Questions and answers on a nanobody against a DUF3127 domain-containing protein

The starting design is a nanobody of 126 residues, aimed at a DUF3127 domain-containing protein from Chryseobacterium sp. Every structure and every outcome here is computed, not measured: the effect of each replacement is inferred from how a structure prediction model judges the modelled interface. Whether any of these designs really binds is unknown.

The target's sequence is: MEIYGTIIRRTEVEQKTENFRVQKFILDASYRDNTSGQMYENTLEFQVSGNSIEKLAAISDNSRVKVFFSPQGKEVEKKDGSGKFIAQNLNAWKFELLIQNQNGTQQSTGNNQSTTGSVYQK
The starting design's sequence is: QVQLVESGGGSVQAGGSLRLSCAASGNTVSELSRGWFRQAPGKEREGVAALSYLKGKTYYADSVKGRFTVSLDNAKNTVYLQMNSLKPEDTALYYCAAGWVSIHADPLEPKNYNYWGQGTQVTVSA

In silico complex, binder last:
Amino acid sequence: MEIYGTIIRRTEVEQKTENFRVQKFILDASYRDNTSGQMYENTLEFQVSGNSIEKLAAISDNSRVKVFFSPQGKEVEKKDGSGKFIAQNLNAWKFELLIQNQNGTQQSTGNNQSTTGSVYQK
Amino acid sequence: QVQLVESGGGSVQAGGSLRLSCAASGNTVSELSRGWFRQAPGKEREGVAALSYLKGKTYYADSVKGRFTVSLDNAKNTVYLQMNSLKPEDTALYYCAAGWVSIHADPLEPKNYNYWGQGTQVTVSA
């Protein structure tokens, strides 16, 4: 599945188990219908794991991207035994960079403005 | 990609008016937010006025509210800054910018903009 959006923030990388690391990021996938002028808010949380953590690390916050992902969910028993819930996430595994933002203050002195920046962590 | 060309800068006495223009060209520029920024000597670049594409709203720095007006001519891909009641403190190099600004981002924050013009000087004498 594919979606366009802007990466607006990310978590630190978390070691869940000995061999499993996860990180989350927030994508602003809001859009405007150009015919009606109506804005539709869409703010989504995605998960990356394994090599996808490094793929995300190459992309700065405020970058516009195409995200390739798979929804995943499973029924899990609650630790207190009070029932079950669905553990659900959007697993991102590929990114196409459309617009990259610089980390820090953005400058232009005419024709030589760089749009490449450091990976931004918050 | 996107090119931005400012014009309309110059010298004016305090209380005067100027109109800046920013002509834009390139793919998808009609779907980008547009902003006016300024930088005085020895100071950080600051947001002046912006048109948020996603929010469909205009934004102004407090120092220019009621004096400056930003507008867009979609047919010409041109953004204007009407500057009235100019003060010596408005003296700066004025830049136009375009970028995809998230609904969670500050439209007056320079780091949220990807494309920049070369700037046009505005000088306001007392």

Residues are numbered sequentially along each chain, so antibody numbering schemes do not apply. In the model, the binder's third loop (CDR3) does most of the work. Its W100 hydrogen-bonds to target T6 and lies against R64, S102 and I103 both engage D28, and H104 sits against I8 and D28 while hydrogen-bonding to T43. Further along, N112 hydrogen-bonds to N62, and N114 rests on I99 and bonds to the backbone of Q100. The first two loops add a smaller patch: E31 and Y53 both hydrogen-bond to N34, Y53 also covers R32, and L54 touches Y31.

Each mutant below is compared with the current lead, meaning the best design so far. A mutant predicted to do better becomes the new lead, and its replacements are carried forward.

Q: How should the Y53→Q mutant be ranked against the current lead, here the starting design, in binding the target?

A: Far below it, by prediction. In the lead, Y53 in CDR2 lies against target R32, bonds to it through its own backbone, and hydrogen-bonds to N34. With Q53 the model finds no placement it trusts. Glutamine is polar but has no aromatic ring to cover R32, which probably contributes to the loss.

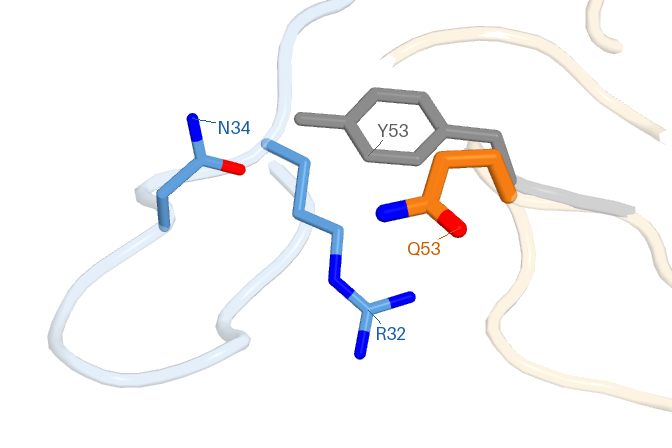
Y53→Q laid onto the earlier design's pose, near target R32 and N34, with the old side chain gray, the new one orange and the target's residues blue. In every panel, a dashed line is a polar contact in that particular model; the discussion ignores those that don't recur across predictions.

Q: After the H104→Y replacement, does binding to the target go down?

A: No, it is predicted to go up, and this mutant becomes the current lead. H104, in the middle of CDR3, touches target I8 and D28 and hydrogen-bonds to T43. Y104 keeps all of that and also lies against T43, while the pose shifts somewhat. The larger aromatic ring, still able to hydrogen-bond, likely suits this mixed surface better.

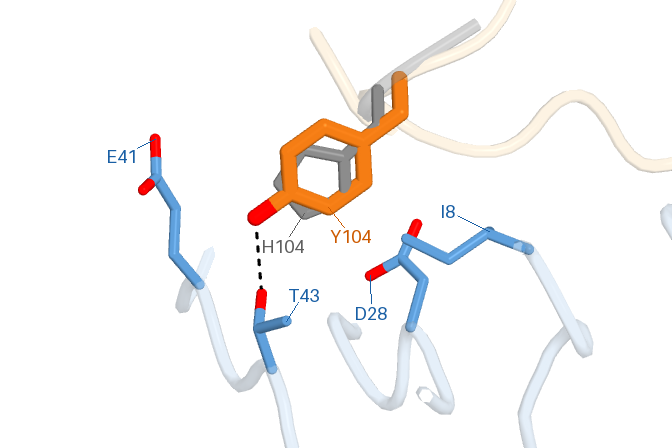
H104→Y beside target I8, D28, E41 and T43.

Q: What happens to binding in the mutant that combines L54→H and Y104→F?

A: It likely goes down, and by a lot. L54 in CDR2 rests on target Y31, and Y104 spans I8, D28 and T43. With both replaced, the model has no reliable pose to offer. Phenylalanine keeps the ring but cannot hydrogen-bond to T43, and histidine is more polar than leucine. Either could matter, and the pair does not say which does.

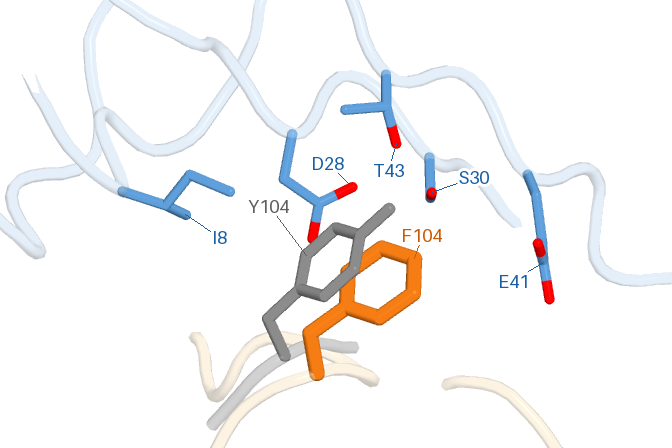
Y104→F laid onto the earlier design's pose, with target I8, D28, S30, E41 and T43.

Q: Categorise T28→E together with Y113→T: affinity-enhancing, affinity-reducing, or affinity-neutral?

A: Affinity-reducing, strongly so in the prediction. T28 in CDR1 has only a faint contact with target K122, and Y113 in CDR3 has no steady contact at this stage. The mutant yields no dependable pose. A negative glutamate near a positive lysine might be expected to help, so the contacts do not explain this result.

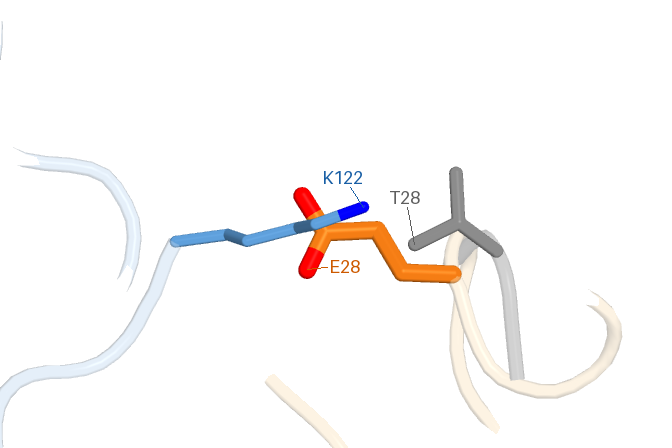
T28→E laid onto the earlier design's pose, near target K122.

Q: How should the Y53→N mutant be ranked against the current lead?

A: Below it, in the model's estimate. Y53 covers target R32, bonds to it through the backbone and hydrogen-bonds to N34. N53 keeps only a faint contact with R32, the pose shifts, and the binder's E31 loses its own hydrogen bond to N34. Asparagine is short and has no ring, so it probably cannot replace the tyrosine's cover over R32.

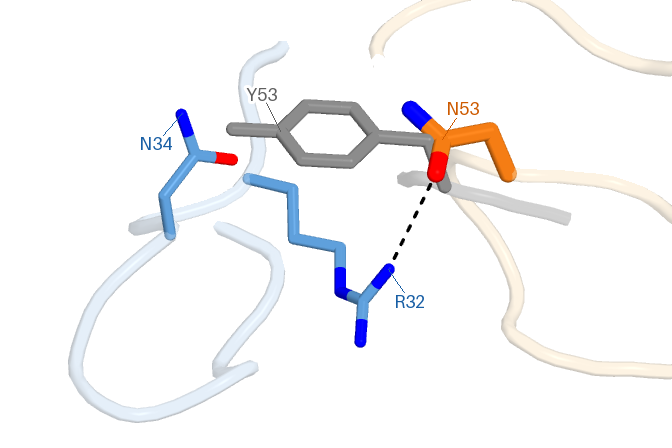
Y53→N near target R32 and N34.

Q: Does binding fall when S102→K and N114→I are made together?

A: Yes, the prediction is a large fall. S102 is a small CDR3 residue that sits against target T6 and D28 and hydrogen-bonds to D28. N114 touches I99 and bonds to the backbone of Q100. The pair leaves the model without a convincing pose. Lysine is much bulkier than serine, and isoleucine's side chain cannot hydrogen-bond. Both are plausible causes, and neither is isolated.

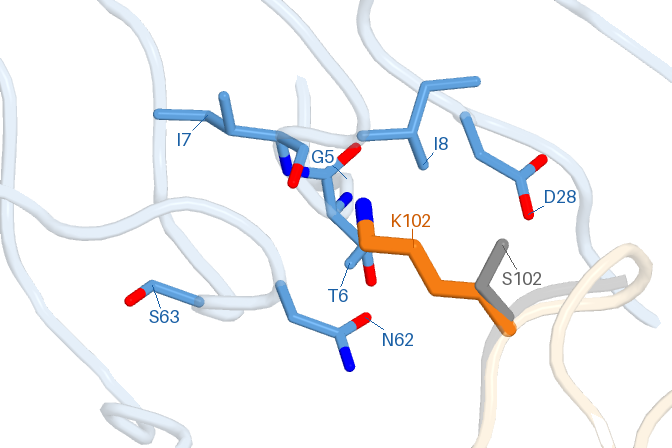
S102→K laid onto the earlier design's pose, among target G5, T6, I7, I8, D28, N62 and S63.

Q: What happens to binding in the mutant with N114→V and Y115→V?

A: It likely goes down. N114 gives up its contact with target I99 and its bond to the backbone of Q100, and V114 gains only a bond from its own backbone to N101. Y115 lies against Q121, whereas V115 just grazes N101. The pose shifts as well. Two smaller, nonpolar side chains probably offer this polar stretch less, though their shares cannot be separated.

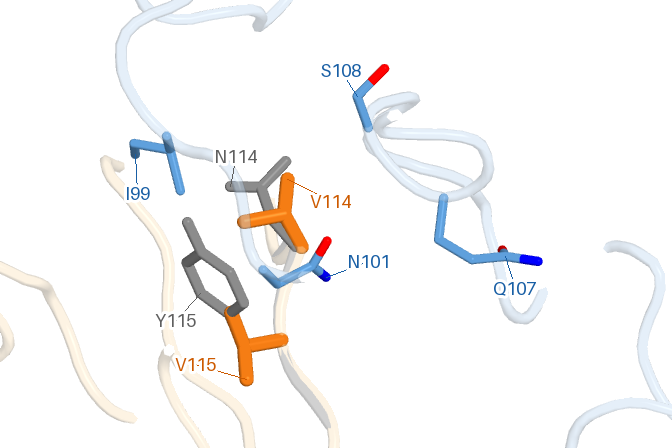
N114→V and Y115→V, with the old binder laid onto the new pose, near target I99, N101, Q107 and S108.

Q: Categorise I103→H with Y104→N: affinity-enhancing, affinity-reducing, or affinity-neutral?

A: Affinity-reducing, with a large predicted drop. I103 bonds to target D28 through its backbone and rests on S30, M39 and E41, while Y104 covers I8, D28 and T43. In the mutant, no pose earns the model's confidence. The pair swaps a greasy side chain and an aromatic one for more polar ones, which likely weakens the centre of the interface, but the blame cannot be divided.

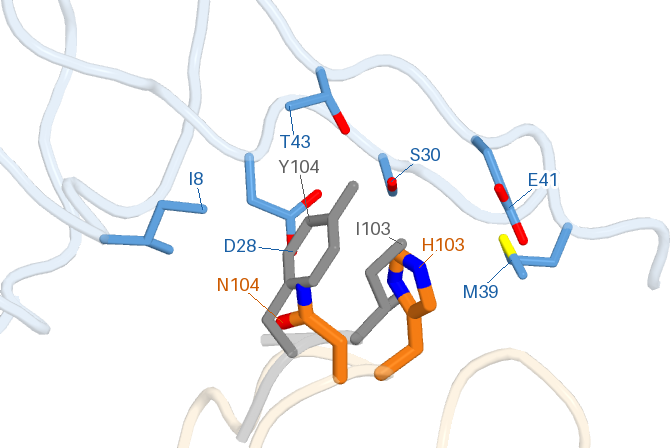
I103→H and Y104→N laid onto the earlier design's pose, with target I8, D28, S30, M39, E41 and T43.

Q: How should the mutant carrying A105→R and N112→Y be ranked against the current lead?

A: Above it, by prediction, so both replacements are carried forward. A105 has no steady contact, while R105 lies against target I8, hydrogen-bonds to its backbone and also bonds to N62. N112 bonds to N62, and Y112 instead rests its ring on that residue. The pose shifts too. A long side chain that can hydrogen-bond plausibly helps at 105, but the gain belongs to the pair.

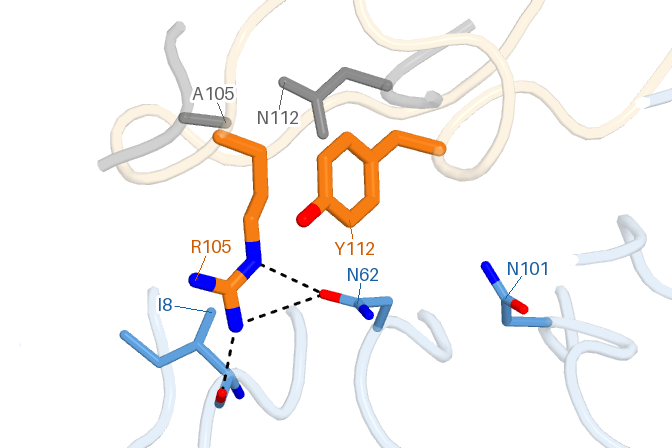
N112→Y and A105→R near target I8, N62 and N101.

Q: With R105→V and N114→I together, does binding to the target go down?

A: Yes, far down in the prediction. R105 loses its hydrogen bonds to N62 and the backbone of I8, and V105 only brushes N62. I114 still rests on I99, as N114 does in this lead. The pose shifts, and the binder's I103 loses its contact with M39. The lost contacts point more towards position 105, since valine's side chain cannot hydrogen-bond, but this mutant does not prove it.

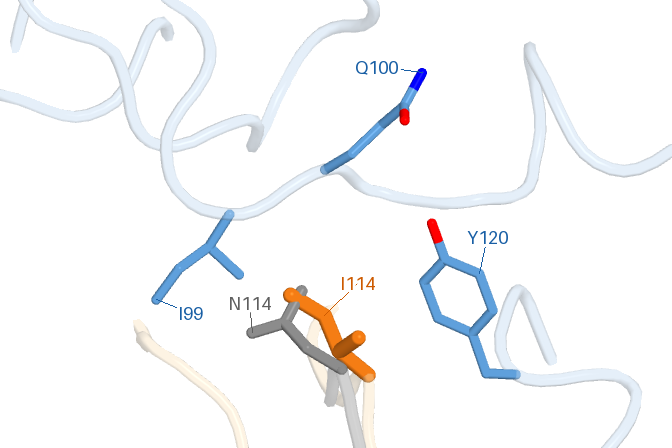
N114→I near target I99, Q100 and Y120.

Q: What happens to binding in the S52→K mutant?

A: It likely stays about where it is, and the current lead is unchanged. S52 in CDR2 has no steady contact with the target, and neither does K52. The pose shifts and the backbone bond from the binder's K111 to target N101 disappears, without a visible cost. The position probably faces away from the contacts that count.

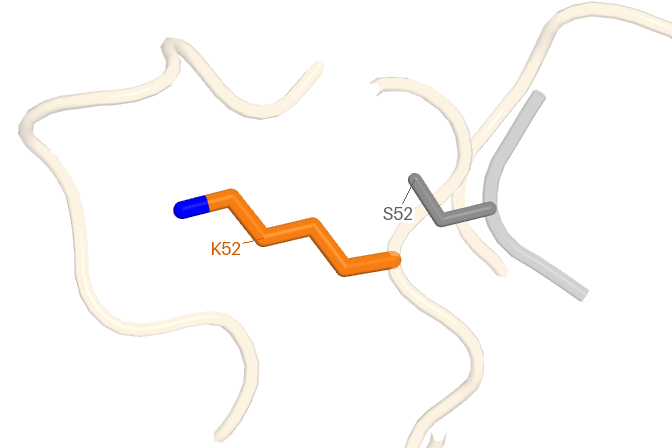
S52→K, with no target residue close enough to be drawn.

Q: Categorise Y113→L with N114→Q: affinity-enhancing, affinity-reducing, or affinity-neutral?

A: Affinity-enhancing, as predicted, and this mutant becomes the current lead. Y113 has only a slight contact with target Y120, and L113 a slight one with N101. N114 rests on I99, while Q114 does so too and also reaches N101, with a hydrogen bond. R105 loses its contact with the I8 side but keeps its hydrogen bonds. The longer amide at 114 is the likelier source of the gain, though the two replacements are not separated.

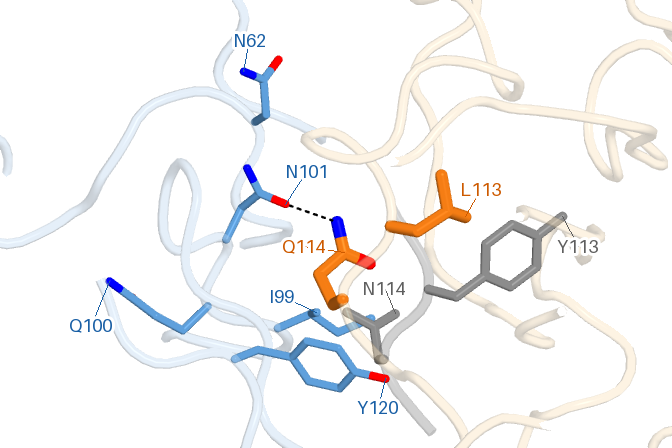
N114→Q and Y113→L near target N62, I99, Q100, N101 and Y120.

Q: How should the Y112→Q mutant be ranked against the current lead?

A: Below it, in the prediction. Y112 rests on target N62, whereas Q112 makes only weak contact with N62 and N101. The pose shifts, and the binder's Q114 loses its hydrogen bond to N101. Glutamine lacks the tyrosine's broad ring, which probably explains the poorer cover.

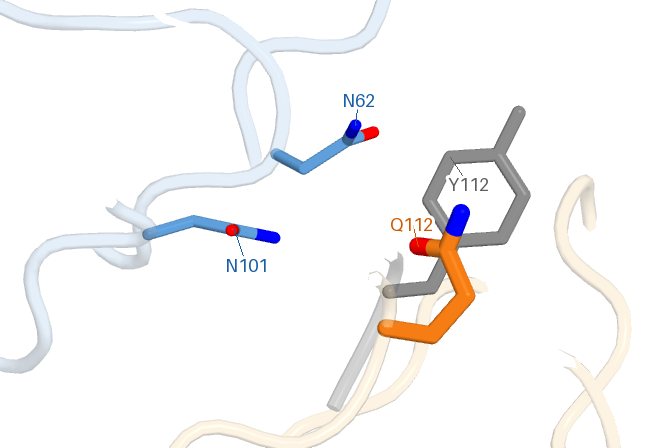
Y112→Q near target N62 and N101.

Q: Does binding go down after R105→A and Q114→N are made together?

A: Yes, and the expected loss is large. A105 has no steady contact, so the hydrogen bonds from R105 to N62 and the backbone of I8 are gone. N114 still touches I99 but no longer reaches N101. The pose shifts. Both replacements shorten a polar side chain, and each probably costs something, in unknown proportion.

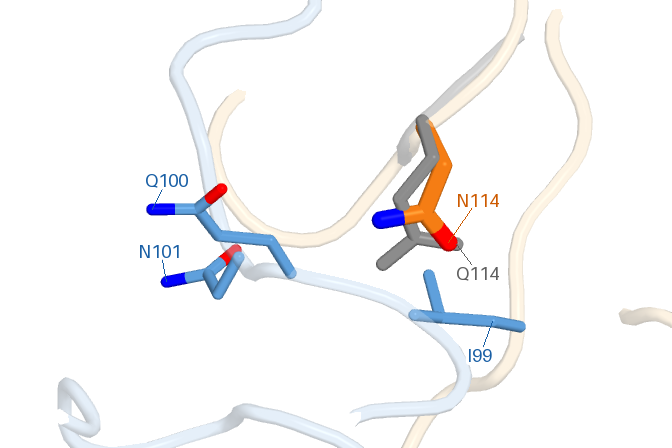
Q114→N, with the old binder laid onto the new pose, near target I99, Q100 and N101.

Q: What happens to binding in the mutant with L32→F and Y115→S?

A: It likely goes down. L32 in CDR1 and Y115 in CDR3 both touch target I99 only lightly. F32 rests on I99 more fully, S115 has no steady contact, and R105 regains its contact with I8. On paper the contacts look no poorer, so they do not explain the drop.

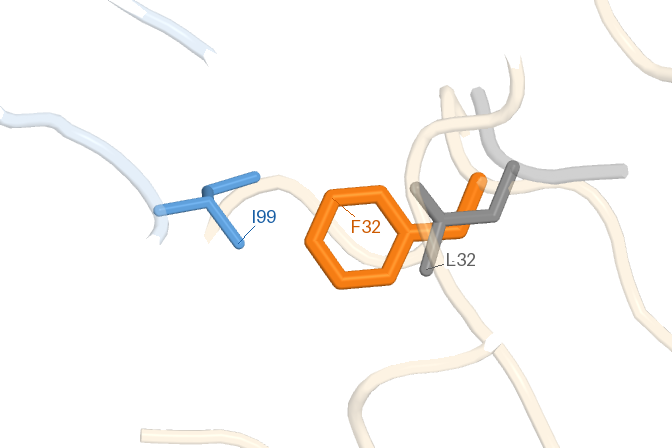
L32→F near target I99.

Q: Categorise G56→K: affinity-enhancing, affinity-reducing, or affinity-neutral?

A: Affinity-neutral, by prediction, so the current lead stays. G56 in CDR2 scarcely meets target R32. K56 lies against it, but brings one positive charge close to another, and the binder's E31 loses its hydrogen bond to N34. The added contact and the like charges may roughly cancel out.

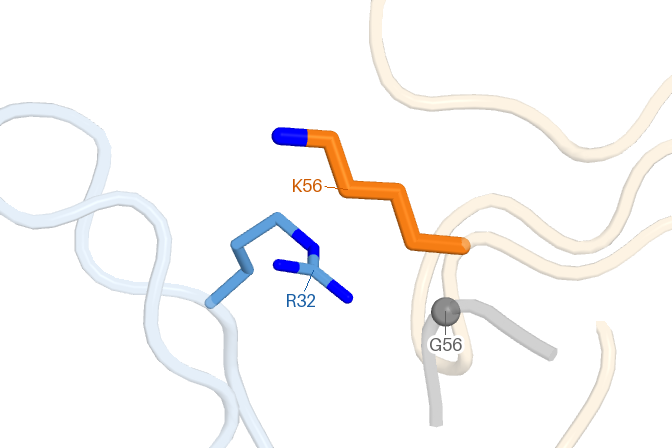
G56→K near target R32.

The best design overall is therefore the mutant that gained Y113→L and N114→Q, on top of H104→Y, A105→R and N112→Y. It is predicted to be far better than the starting design, with a confidently modelled interface.

The final design's sequence is: QVQLVESGGGSVQAGGSLRLSCAASGNTVSELSRGWFRQAPGKEREGVAALSYLKGKTYYADSVKGRFTVSLDNAKNTVYLQMNSLKPEDTALYYCAAGWVSIYRDPLEPKYLQYWGQGTQVTVSA

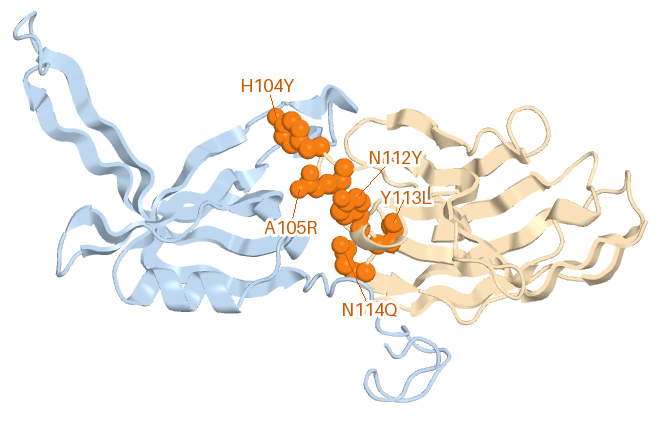
The whole final complex, target pale blue and binder pale orange, with the side chains that differ from the start as orange spheres.

What does this target want from a binder? The predictions favor a tyrosine at 53, over target R32 and N34, since both glutamine and asparagine do worse there on their own. They favor tyrosine over histidine at 104, where a ring and a hydrogen bond to T43 go together; phenylalanine and asparagine appear only in losing pairs. At 112, tyrosine over N62 is favored above glutamine. At 105, a long side chain that can hydrogen-bond to N62 and the backbone of I8 looks best, and at 114 a glutamine that reaches both I99 and N101. The evidence at these last two is less certain, because every replacement there comes with another. Small S102 and greasy I103, both on D28, and L54 on Y31 are best kept, though they too are tested only in pairs. Positions 52 and 56 tolerate lysine without apparent gain. What the predictions advise against is trading the rings at 53 and 112 for small or purely polar side chains, and, more tentatively, putting short or nonpolar ones at 105 and 114.